# Designing a minibinder for a bacterial LysR family transcriptional regulator

Target sequence: MELRHLKYFVTVAEELSFSRAAVRLDISQPTLSRQIKNLEDELNVVLFLRQSDGLILTEGGKFFLEQSKRYFTSQSCRRANPQGSLH

Starting binder sequence: SFSNYSPRTQKEMMVGAKLIAMLDLEADIDDLEAELRTNPGLSEAERRRIRRRIAELKREHRETAEAQQAIIEEMKQ

Every structure and change in binding described here is predicted rather than measured.

## Binder helix 1 along target F64 and Y71

Problem: Does the L19→F, A27→R variant show enhanced affinity over the starting design?

Solution: Yes, predicted affinity is enhanced. In binder helix 1, L19 touches target M1 and F64, while the larger F19 also reaches L6, L39 and L43. Binder A27 meets only target R78, whereas R27 also lies along Y71 and Q75 and hydrogen-bonds to S74 and Q75. These gains apparently outweigh placing two positive charges together and losing binder L32's contact with target L86. Either mutation could be responsible, and both carry forward in the current lead.

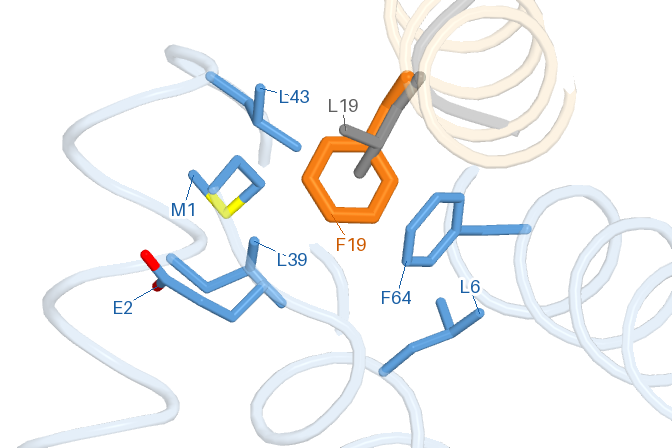
Binder L19→F near target M1, L6, L39, L43 and F64, with the old side chain gray, the new one orange and target residues blue. In every panel, a dashed line is a polar contact in that particular model; the text counts only contacts that most of the models share.

Problem: Does G16→Y leave binding unchanged?

Solution: No, predicted binding goes down. Binder G16, in helix 1, only grazes target F64. Tyrosine reaches target L43, V45, L47, G60, F63 and F64, but its rigid ring or polar hydroxyl may fit this nonpolar patch poorly.

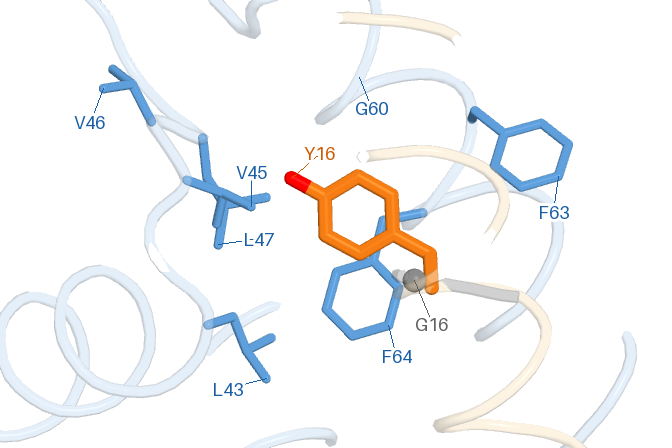
Binder G16→Y among target L43, V45, L47, G60, F63 and F64.

Problem: Is F19→N likely to make the binder stickier toward the target?

Solution: No, it is predicted to be far less sticky. The variant has no reliable bound arrangement. A small, polar asparagine presumably cannot replace the ring nestled among target M1, L6, L39, L43 and F64.

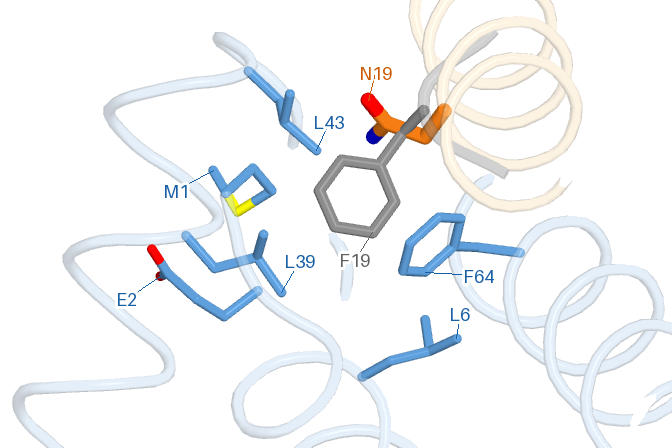
Binder F19→N, laid onto the earlier design's pose, near target M1, L6, L39, L43 and F64.

Problem: Does D24→V reduce the binder's affinity for the target?

Solution: Yes, it greatly reduces computed affinity. Binder D24 rests against target Y71. Valine also touches target R70, but the binder shifts: its R8 loses a hydrogen bond to the target N44 backbone, and its E12 and V15 leave target V45 and L43, respectively. New hydrogen bonds from binder Y5 and E12 apparently do not compensate. The branched valine may disturb how helix 1 sits.

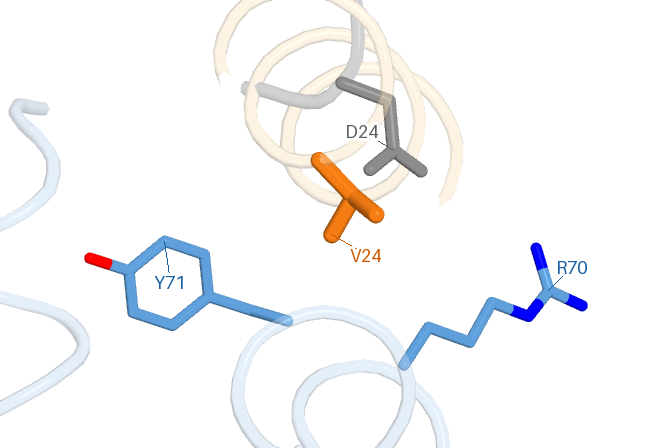
Binder D24→V beside target R70 and Y71.

Problem: How is binding affected by L23→Y?

Solution: Very negatively, in the prediction. Binder L23 leans on target Y71, and with tyrosine the binder cannot be placed with confidence. The larger, more polar side chain may not fit here.

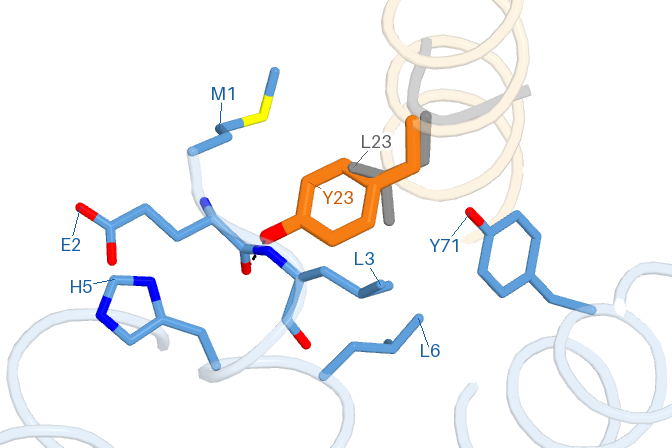
Binder L23→Y near target L3, H5, L6 and Y71.

## The edge at target N44 and V45, and outlying positions

Problem: Does the M13→A, V15→I variant show enhanced affinity over the current lead?

Solution: No, modelled affinity is sharply diminished. In binder helix 1, A13 still touches target F63, while I15 keeps target L43 but loses V45. Binder F2 gains target F63, but binder R8 and M75 lose target N44, and binder F19 loses target L39. This suggests a wider loosening that cannot be assigned to either mutation alone.

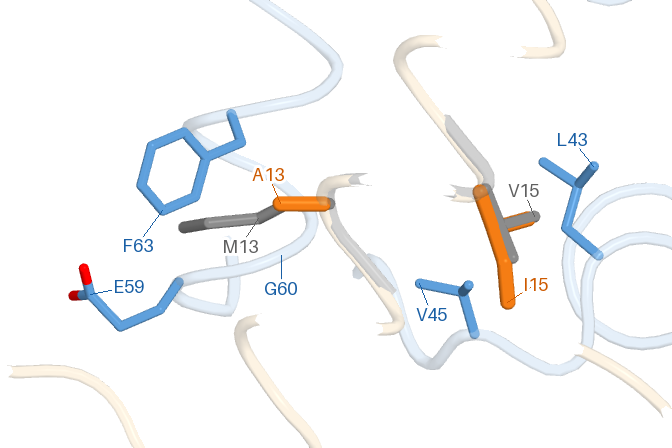
Binder M13→A and V15→I near target L43, V45, E59 and F63.

Problem: Does E12→Q with R27→E leave binding unchanged?

Solution: No, predicted binding goes far down. Binder Q12 touches target V45 as E12 does. Binder E27 escapes the like charge of target R78, forms a salt bridge with R79, and trades hydrogen bonds to S74 and Q75 for one to Y71. Despite the better charge match, binder R8 loses target N44 and binder F19 loses target L39, which may matter more.

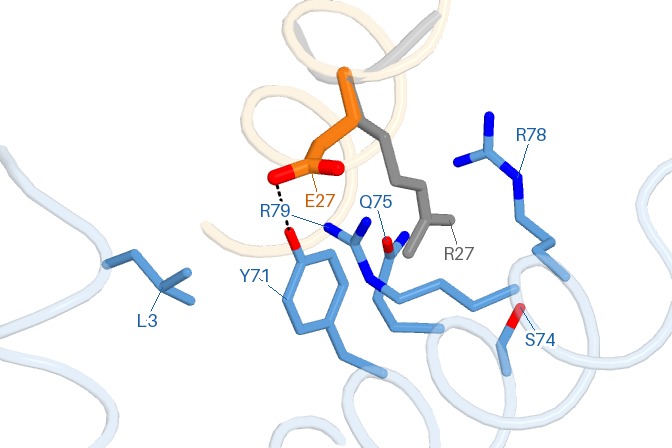
Binder R27→E near target Y71, S74, Q75, R78 and R79.

Problem: Is E12→M with M75→L likely to make the binder stickier?

Solution: No, it is expected to be much less sticky. Binder M12 keeps the contact with target V45, but the shorter L75, in helix 2, scarcely reaches target N44, which M75 rests against. Binder R8 and F19 again lose target N44 and L39. Binder E12 may help position R8, although the paired mutations leave this uncertain.

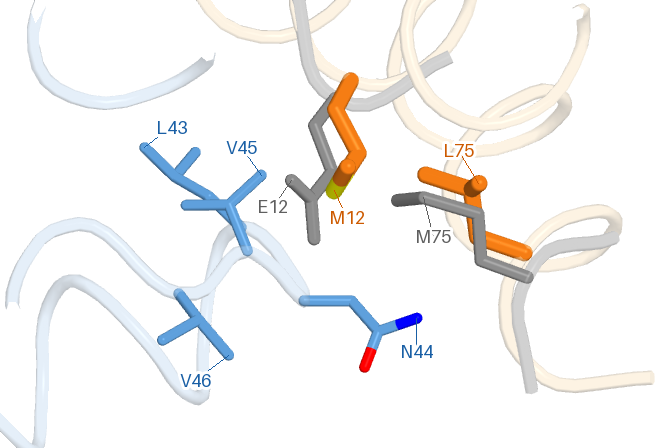
Binder E12→M and M75→L near target L43, N44, V45 and V46.

Problem: Does N4→D with R59→A reduce the binder's affinity?

Solution: No, it leaves predicted affinity about as is. Neither binder position 4, in a loop, nor 59, in helix 2, holds a lasting target contact before or after. Binder L32 regains target L86 without evident benefit, and the mutations are not kept.

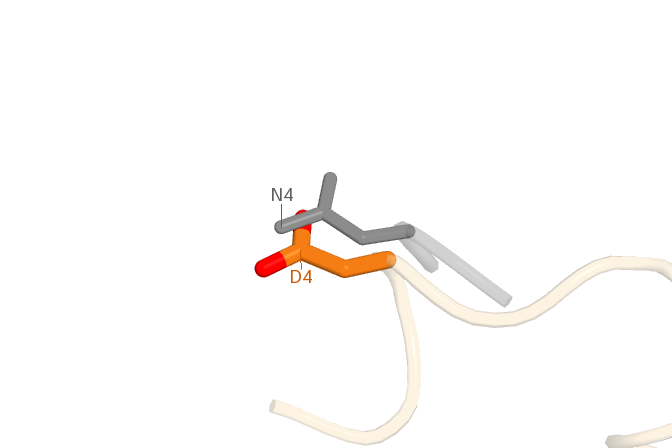
Binder N4→D, with no target residue close enough to be drawn.

## The patch around target V45 and F63

Problem: How is binding affected by G16→L?

Solution: Positively, in the prediction. Where glycine hardly reaches target F64, leucine settles against V45, L47, G60, F63 and F64, and binder A17 gains contact with target F63. Tyrosine reaches much the same patch, so leucine's advantage probably lies in being smaller, more adaptable and wholly nonpolar. L16 joins the current lead.

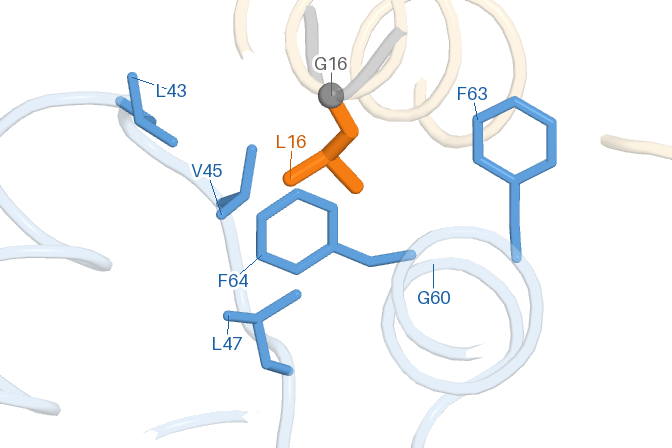
Binder G16→L among target V45, L47, G60, F63 and F64.

Problem: Does the M13→L variant show enhanced affinity over the current lead?

Solution: No, computed affinity is comparable. Binder M13 touches target E59 and F63, while leucine retains only F63, suggesting that the E59 contact adds little. The lead keeps methionine.

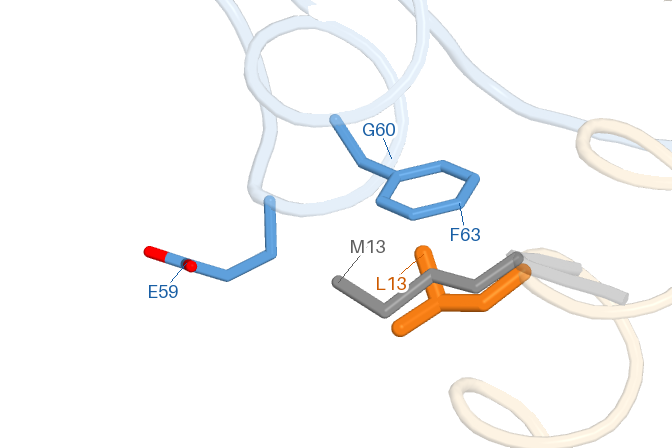
Binder M13→L beside target E59, G60 and F63.

Problem: Does M13→F leave binding unchanged?

Solution: Yes, predicted binding is essentially unchanged. The ring keeps target E59 and F63 and adds G60, while binder L16 loses target V45. Gain and loss may cancel, and M13 stays.

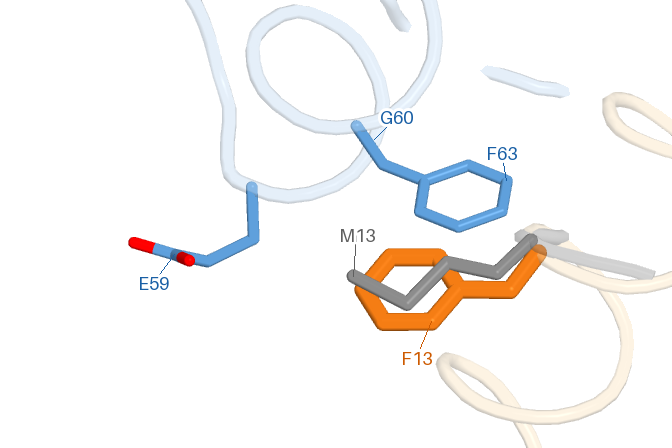
Binder M13→F beside target E59, G60 and F63.

Problem: Is E12→T with V15→W likely to make the binder stickier?

Solution: No, it is predicted to be far less sticky. In the lead, binder E12 and V15 lie against target V45 and L43, but the variant finds no dependable placement. Tryptophan may be too bulky, or threonine may weaken the helix; their effects cannot be separated.

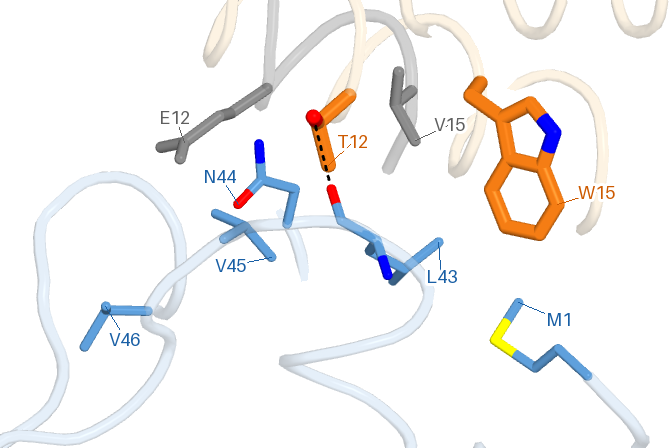
Binder E12→T and V15→W near target M1, L43, N44 and V45.

## The flanks at target Y71 and N44

Problem: Does D24→G with R27→A reduce the binder's affinity?

Solution: No, modelled affinity stays about as is. In the lead, binder D24 meets target Y71, and binder R27 meets target Q75 and R78. The small replacements only brush Y71 and Q75. Meanwhile, binder L23 gains target L3 and binder I20 loses target Q67. Both replaced side chains seem dispensable here, hinting that the trouble with D24→V comes from valine itself. The lead is unchanged.

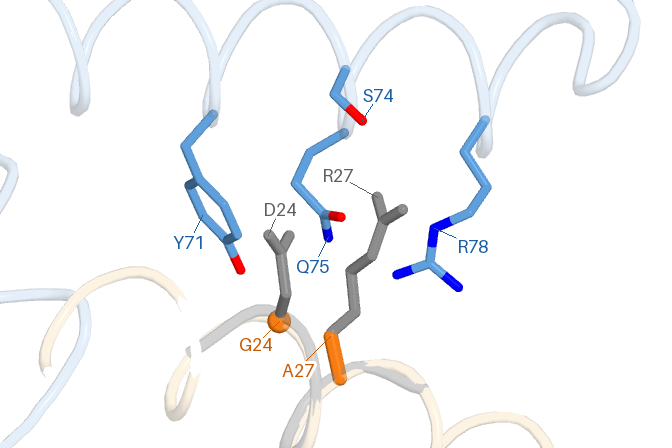
Binder D24→G and R27→A near target Y71, S74, Q75 and R78.

Problem: How is binding affected by K76→R?

Solution: It isn't, really, according to the prediction. Binder K76, in helix 2, skims target N44. Arginine rests against it and hydrogen-bonds to the target D41 backbone, but competition from water may make that bond worth little. The lead keeps K76.

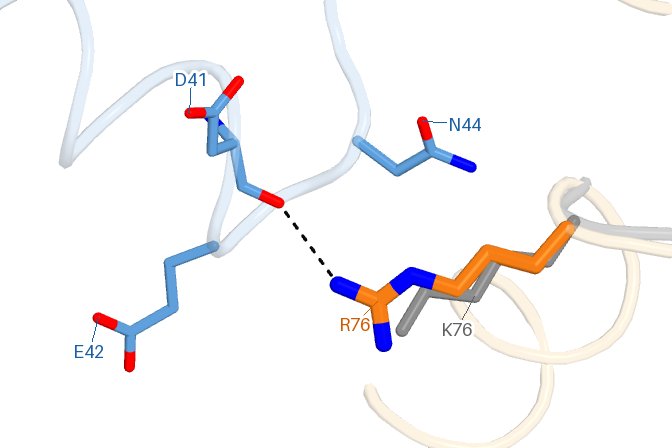
Binder K76→R near target D41, E42 and N44.

Problem: Does the L23→D variant show enhanced affinity over the current lead?

Solution: No, predicted affinity is diminished. Binder L23 touches target L6 and Y71; aspartate keeps Y71 and hydrogen-bonds to it, but loses L6. Elsewhere, binder F19 gains target L6, binder D24 gains polar bonds to target Q75 and R78, and binder M13 loses target E59. The cost of putting a charge in a nonpolar spot probably exceeds the gains, and L23 stays.

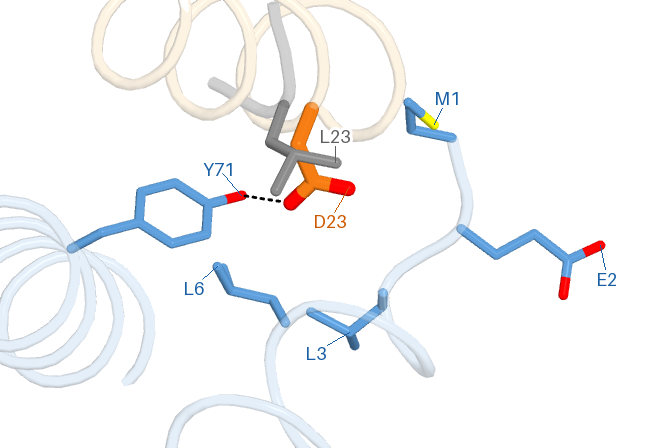
Binder L23→D near target L3, L6 and Y71.

## The whole interface

The best design carries G16→L, L19→F and A27→R, and is predicted to bind far better than the starting design.

Final binder sequence: SFSNYSPRTQKEMMVLAKFIAMLDLERDIDDLEAELRTNPGLSEAERRRIRRRIAELKREHRETAEAQQAIIEEMKQ

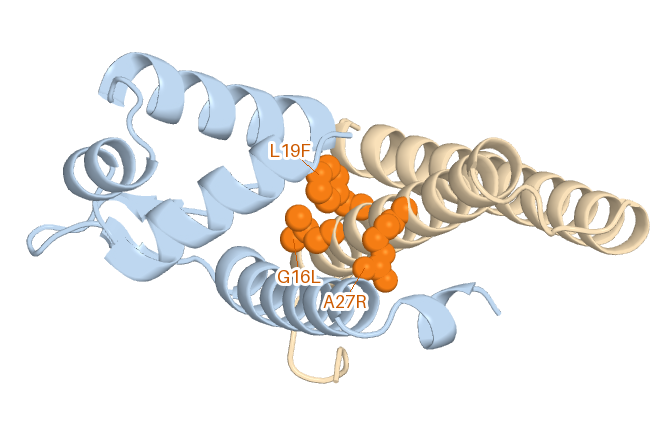
The final complex, with the target pale blue, the binder pale orange and the side chains from G16→L, L19→F and A27→R as orange spheres.

The predictions favor a nonpolar face on binder helix 1. Leucine suits position 16, against target V45, L47, F63 and F64. Phenylalanine suits position 19, against target M1, L39, L43 and F64, although its gain is seen only together with A27→R. Leucine suits position 23, against target L6 and Y71. Binder I20 completes this face but is untested.

Around that core, the predictions favor keeping binder E12, V15 and M75, though they are only changed in paired mutations. The hydrogen bond from binder R8 to the target N44 backbone also looks worth preserving, since several of the poorest variants lose it. Binder position 13 accepts methionine, leucine or phenylalanine, positions 24 and 27 tolerate being trimmed together, and the mutations at 4, 59 and 76 matter little.

The predictions disfavor tyrosine at binder position 16 or 23, asparagine at 19, aspartate at 23 and valine at 24. A well-sized nonpolar side chain in the core appears to count for more than an added polar bond at the edge.